# Designing an antibody against a DUF2694 protein

A lone tryptophan, set on a strand beside a helical surface, marks the binding site on our target, a DUF2694 family protein from Mycobacteriaceae. The binder is an antibody Fv made of VH and VL chains. Every structure and outcome here is a computer prediction, and none has been measured in an assay.

Target sequence: MTEAHRAVHPSGTILWQSGRGGLMEAMQVTEGAFTQFADAEELAEAIQLTADVSFLKAAMQVRAELLSGHTPPSSKMATRDDLAEAERKLRNHGRSN

Starting design: VH: QVQLVQSGAEVKKPGSSVKVSCKASGGSLSILGASWVRQAPGQGLEWMGWILPVLGRTNYAQKFQGRVIITADESSNTAYMELNSLKSEDTAVYYCAKRGRSYDDGSYLSASLGFDIWGQGTMVTVSS VL: DIVLTQTPLSLPVSLGDQASISCRSSQSVDDNDFISGLHWYLQKPGQSPKLLIYKISNRASGVPDRFSGSGSGTDFTLKISRVEAEDLGVYFCSQSQLGFTQTFGAGTKLELK

Computed backbone of the complex, before any changes:
Amino acid sequence: MTEAHRAVHPSGTILWQSGRGGLMEAMQVTEGAFTQFADAEELAEAIQLTADVSFLKAAMQVRAELLSGHTPPSSKMATRDDLAEAERKLRNHGRSN
Amino acid sequence: QVQLVQSGAEVKKPGSSVKVSCKASGGSLSILGASWVRQAPGQGLEWMGWILPVLGRTNYAQKFQGRVIITADESSNTAYMELNSLKSEDTAVYYCAKRGRSYDDGSYLSASLGFDIWGQGTMVTVSS
Amino acid sequence: DIVLTQTPLSLPVSLGDQASISCRSSQSVDDNDFISGLHWYLQKPGQSPKLLIYKISNRASGVPDRFSGSGSGTDFTLKISRVEAEDLGVYFCSQSQLGFTQTFGAGTKLELK
């Protein structure tokens, strides 16, 4: 079994799972999401941010395999910096400033 | 309560295309998603694909890959299924449906759930 | 891909009988898993399918308690304790799986003798 690439929103109410190459495998949104987020637009953003981290984790697996096989990744392929930025956005989602 | 209302019956010639609509009320298709399932006369149910509009992403059953296009218009809360290159074996009732929720574990939306709300179905007849 | 095998394909009954319908899956189901689940639908003539049981044993809203689902692993059963006229129709099992897909069994027609 290949590793599942999961991300969870800081609220604990949204989970996304991607397979190899970023294929959509599963998601869960709990009813707690409707008390955590002010409206449908905020919930949609939370789902997008959570899915983005999951997809990027899956992309990093492919990137690592290319490097270990001595094949340079394409310049269009996501990088670890892209993942780090997505993770930062997800961690900070819904916080008051 | 979510409701799904589909466009009316269609009669088509082989080789043409059909586009069926599914309008939701009582909930947002953007986050609920929409699946399409068909049933040939006297036959069982066959999943065709789905869309999650918030992500703009689709999955299609392999059988329909290359012939089916599922889209959504978020402003009208409507999903569409277009099937191209119609053949007589595409004669069927086409349903839209959404995944339900689980009261046991508090899940509102999960890949593991069945379809709790279905549209009324749209008969598509393909005949020469 | 998952294959669901329903038995029997046709089930003649008298009103008041107990009925039992089997669904066997080529891939195991875990009811604690958010990825997969096993479900039952009833389709009455001329109507859309209606969800009866989700995730093996949970009755959907409005479904009478004469309907029960059970099973684990690859073997699942739907039981109707006392068949009523409104229960006649075709019963489908379905399995949700990775990629947000659903597979359906071929159906079991519950009909009067």

Numbering runs sequentially along each chain. Binder residues are marked VH or VL, and unmarked residues belong to the target. Each candidate is built from and compared with the working design, the best one so far.

## VH S107G

Q: What happens when this CDR-H3 serine becomes glycine?

A: The mutation is predicted to destabilize the complex severely. VH Ser107 hydrogen-bonds to Gln28, while the candidate has no reliable pose. Losing the hydroxyl or loosening the loop may be costly in this particular setting. The starting design stays.

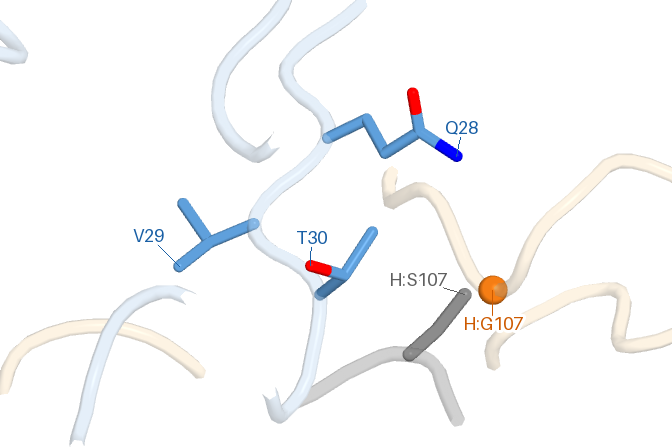
VH S107G near Gln28, Val29 and Thr30, with the old side chain gray, the new one orange and target residues blue. The close-ups each come from a single predicted structure, whose polar contacts are dashed; some don't hold up in repeat predictions, and the text doesn't count them.

## VH V54R

Q: How does arginine fare in place of this CDR-H2 valine?

A: It comes out behind in the prediction and is dropped. VH Val54 rests against Ala44 on a target helix. Arginine is longer and positively charged, but with no trustworthy pose, contacts cannot explain the setback.

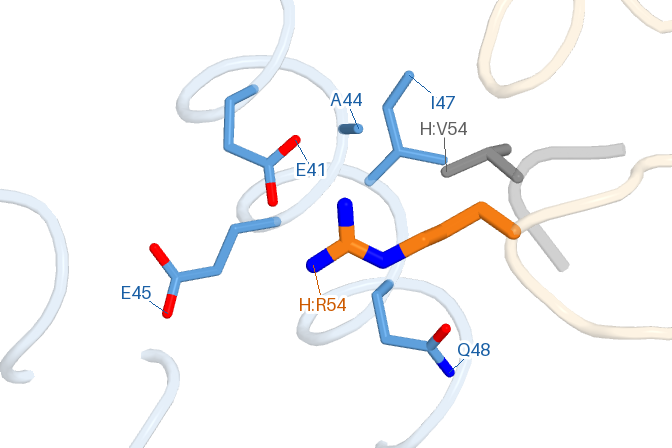
VH V54R beside Glu41, Ala44 and Gln48.

## VL F34Q and F100Y

Q: What if phenylalanines in CDR-L1 and CDR-L3 become glutamine and tyrosine?

A: The candidate is expected to be a much weaker binder and is set aside. VL Phe34 covers Arg6, Leu15, Ala26 and Gln28, while VL Phe100 lies along Met24 through Met27. No dependable pose remains. Either mutation could spoil this packing by adding polarity.

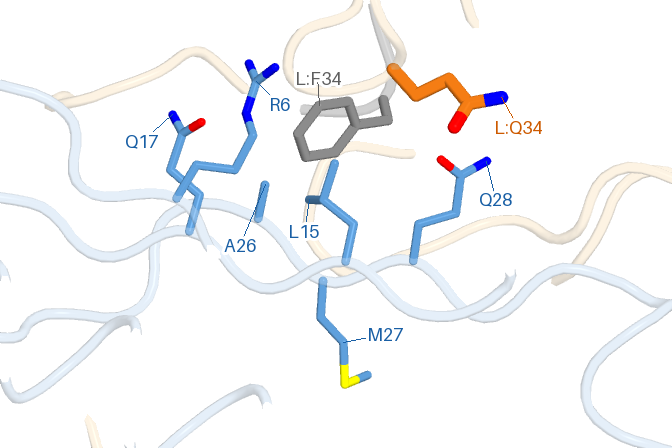
VL F34Q among Arg6, Leu15, Ala26 and Gln28.

## VH Y108S and A111S

Q: What do two new serines in CDR-H3 do?

A: They underperform badly in silico and are discarded. VH Tyr108 and VH Ala111 form backbone hydrogen bonds with Val29 and Met27, and their side chains meet the target's Phe34 and Ala26. Serine can make the same backbone bonds, so lost hydrophobic packing is a plausible cause. However, the pose is uncertain and neither mutation is tested alone.

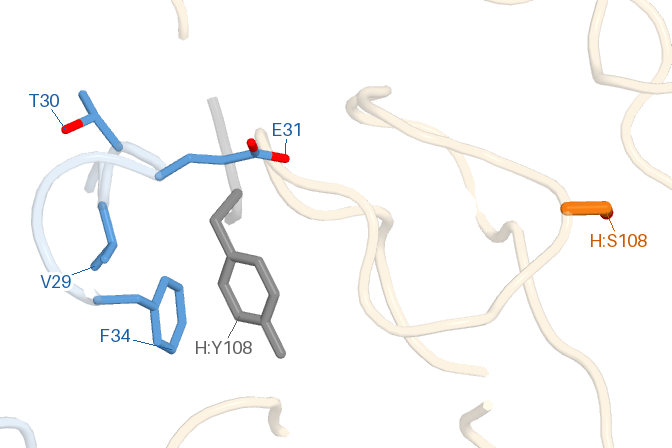
VH Y108S overlaid on the earlier pose, near Val29 and the target's Phe34.

## VH L52T and VL L98Y

Q: What follows from shrinking a CDR-H2 leucine and enlarging one in CDR-L3?

A: The pair comes out far behind in the prediction, so the starting design remains. VH Leu52 sits against Trp16, and VL Leu98 against Glu25. Threonine may be too short, or tyrosine too bulky, but the model offers no credible pose to settle the matter.

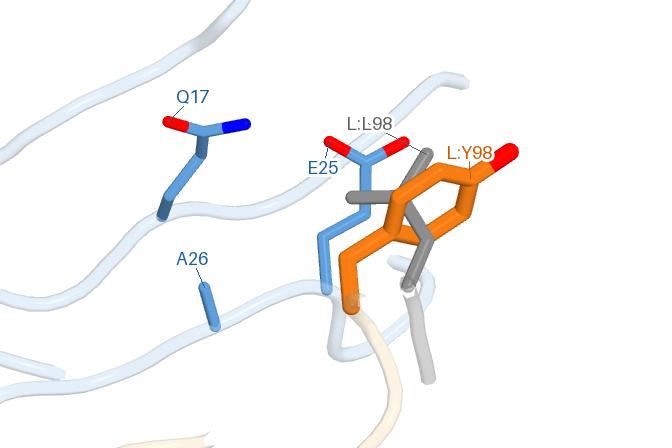
VL L98Y overlaid on the earlier pose, near Gln17, Glu25 and Ala26.

## VH Y108I and L109Y

Q: What if the aromatic ring moves one position along CDR-H3?

A: This candidate outperforms in silico and becomes the working design. Both positions keep their backbone hydrogen bonds to Val29. Where tyrosine packed only against the target's Phe34, VH Ile108 also meets Val29, Thr30 and Glu31. VH Tyr109 retains the Met27 contact, though VH Arg57 loses Phe55. The branched isoleucine may fit the strand's end better, but either mutation could supply the gain.

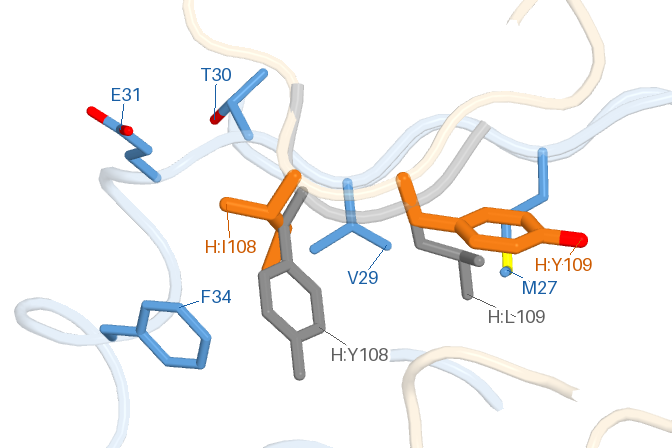
VH Y108I and L109Y along Met27, Val29, Thr30, Glu31 and the target's Phe34.

## VH A111T

Q: How does threonine compare with this CDR-H3 alanine?

A: Threonine is predicted to stabilize the complex and is carried forward. VH Thr111 preserves the Ala26 packing and the backbone bond to Met27, and its hydroxyl adds a second hydrogen bond to the Met27 backbone. That extra bond probably helps, and the branched side chain suits an extended, strand-like shape.

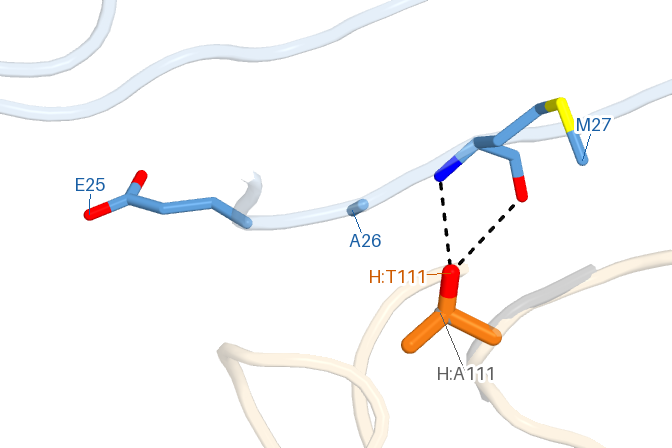
VH A111T beside Ala26 and Met27.

## VH L52I and G106S

Q: What comes of isoleucine in CDR-H2 together with serine in CDR-H3?

A: The expected result is a weaker binder, and neither mutation is kept. VH Leu52 now touches Trp16 and Met27, but isoleucine reaches only Met27. VH Gly106 has a backbone bond to Glu31, which serine merely grazes. Either loss could outweigh the new contacts elsewhere with Gln17 and Gln28.

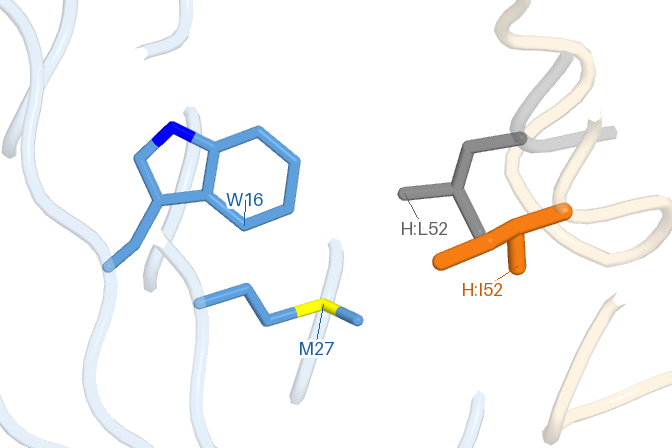
VH L52I next to Trp16 and Met27.

## VH L52H and V54R

Q: What happens when histidine and arginine enter CDR-H2 together?

A: The pair comes out ahead in the prediction and joins the working design. VH His52 gives up Met27 but stays against Trp16, which VL Phe100 now reaches too. VH Arg54 keeps valine's Ala44 contact, adds Gln48 and forms a salt bridge with Glu41.

Charge pairing plausibly helps, yet V54R alone set back the starting design. Its value may depend on the histidine or the intervening CDR-H3 mutations.

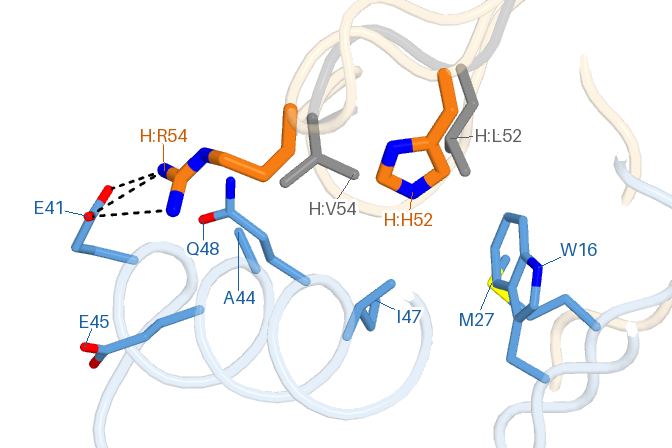
VH L52H and V54R near Trp16, Glu41, Ala44 and Gln48.

## VH S107G and VL L98G

Q: What is the effect of placing a glycine in each CDR3 loop?

A: The candidate underperforms in silico and is not adopted. VH Ser107 now only skims the target around Val29 to Glu31, as does its replacement. VL Gly98 loses most of leucine's contact with Glu25, and VH Asn59 loses its packing and hydrogen bond at Met24. A looser hold on this strand may be responsible.

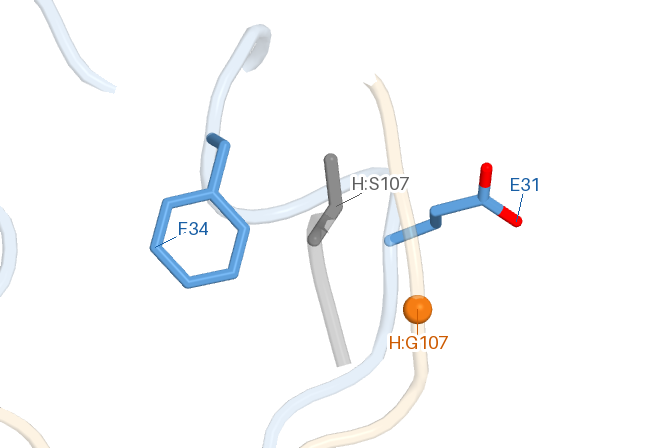
VH S107G near Glu31 and the target's Phe34.

## VH L55G and S107G

Q: What if the same CDR-H3 glycine is paired with one in CDR-H2?

A: Predicted stability falls sharply, and the working design stands. VH Leu55 nestles among Trp16, Gln48, Ala51 and Phe55, whereas VH Ser107 makes only glancing contact. No reliable pose emerges. The missing leucine is the likelier cause, though this pair cannot establish that.

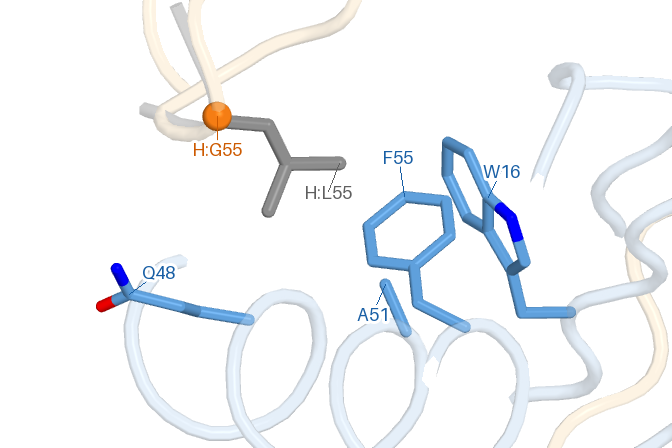
VH L55G overlaid on the earlier pose, among Trp16, Gln48, Ala51 and Phe55.

## VH G100S and S107G

Q: What if a glycine and a serine trade places within CDR-H3?

A: The prediction is about level, and the swap is not kept. Neither residue at VH position 100 holds a steady target contact. VH Gly107 gains a backbone bond to Glu31 and some packing appears elsewhere, but VH Ile108 loses Thr30 and Glu31, and VH Tyr109 loses Met27. These shifts may cancel, and the cost of S107G appears to depend on context.

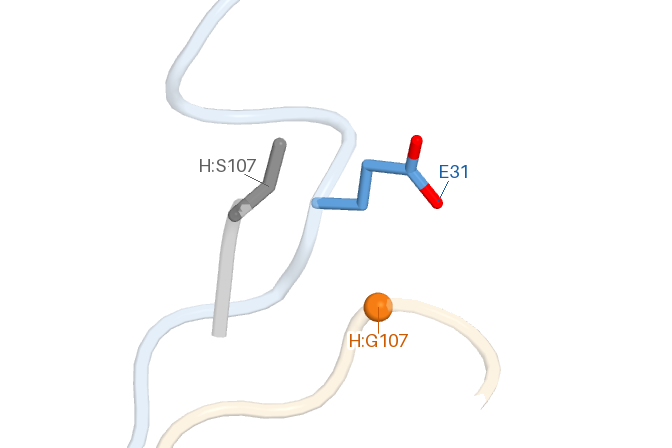
VH S107G near Glu31, with the old binder overlaid on the new pose.

## VH G106S

Q: How does this CDR-H3 serine do on its own?

A: It is expected to be a far weaker binder and is dropped. VH Gly106 no longer has a steady target contact and the candidate's pose is unresolved, so contacts give no explanation. The loop may need a backbone shape that glycine adopts more easily.

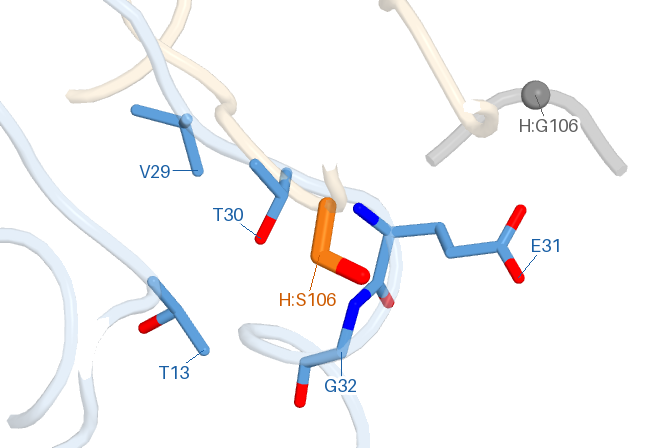
VH G106S overlaid on the earlier pose, near Thr30, Glu31 and Gly32.

## VH L55G

Q: What does this CDR-H2 glycine do by itself?

A: It is predicted to destabilize the complex greatly and is rejected. No convincing pose survives. Removing VH Leu55 probably leaves a gap between Trp16 on the strand and Gln48, Ala51 and Phe55 on the helix, which could also account for the earlier L55G pair.

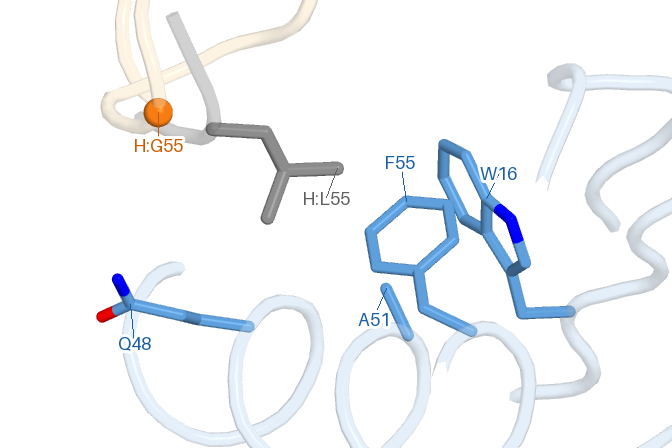
VH L55G overlaid on the earlier pose, facing Trp16, Gln48, Ala51 and Phe55.

## VH R57Y and VL F34G

Q: What results from adding a ring to CDR-H2 while removing one from CDR-L1?

A: The candidate falls far behind in the prediction and is discarded. The antibody takes a different pose. VH Arg57 lay against Met24 and Phe55, but tyrosine lands near His9, Phe37 and Arg95, among others, and hydrogen-bonds to the His93 backbone. VL Gly34 retains just a faint touch on Arg6. Either mutation may have undermined the original fit.

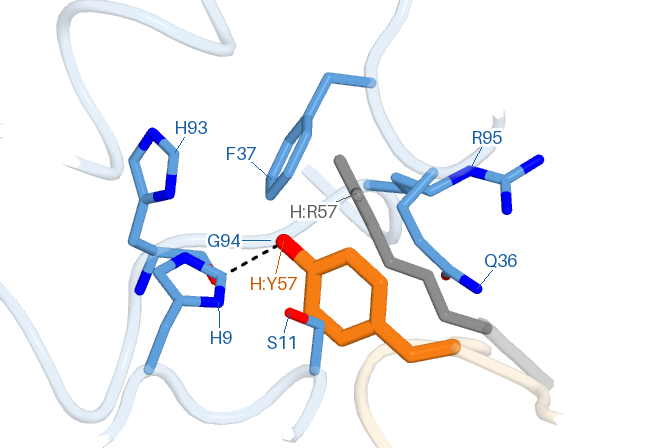
VH R57Y near His9, Phe37, His93 and Arg95, with the old binder overlaid on the new pose.

## The resulting design

The best design carries VH L52H, V54R, Y108I, L109Y and A111T, with VL unchanged. It far outperforms the start in silico, and its interface is predicted with confidence.

Final design: VH: QVQLVQSGAEVKKPGSSVKVSCKASGGSLSILGASWVRQAPGQGLEWMGWIHPRLGRTNYAQKFQGRVIITADESSNTAYMELNSLKSEDTAVYYCAKRGRSYDDGSIYSTSLGFDIWGQGTMVTVSS VL: DIVLTQTPLSLPVSLGDQASISCRSSQSVDDNDFISGLHWYLQKPGQSPKLLIYKISNRASGVPDRFSGSGSGTDFTLKISRVEAEDLGVYFCSQSQLGFTQTFGAGTKLELK

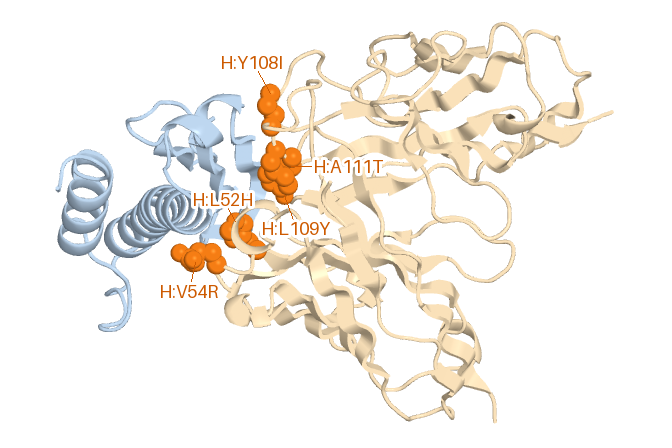
The whole final complex, with the target pale blue, the binder pale orange and changed side chains as orange spheres.

## What this target wants

The predictions favor backbone pairing along the target's strand, with VL Gly99 bonded to Glu25, VH Thr111 to Met27 and VH Tyr109 to Val29. Threonine's added hydroxyl bond is the one gain tested in isolation. Branched, hydrophobic VH Ile108 is favored together with aromatic VH Tyr109.

Around Trp16 and the helix, the predictions favor a substantial hydrophobic side chain at VH position 55. They also favor VH His52 against the tryptophan together with positively charged VH Arg54 reaching Glu41, at least with the revised CDR-H3.

The clearest mutations to avoid are VH L55G and G106S, while VH S107G is risky. Evidence from paired mutations also favors keeping VL Phe34, VL Leu98, VL Phe100 and VH Arg57, which cover the target's strands, and avoiding short, branched side chains at VH position 52.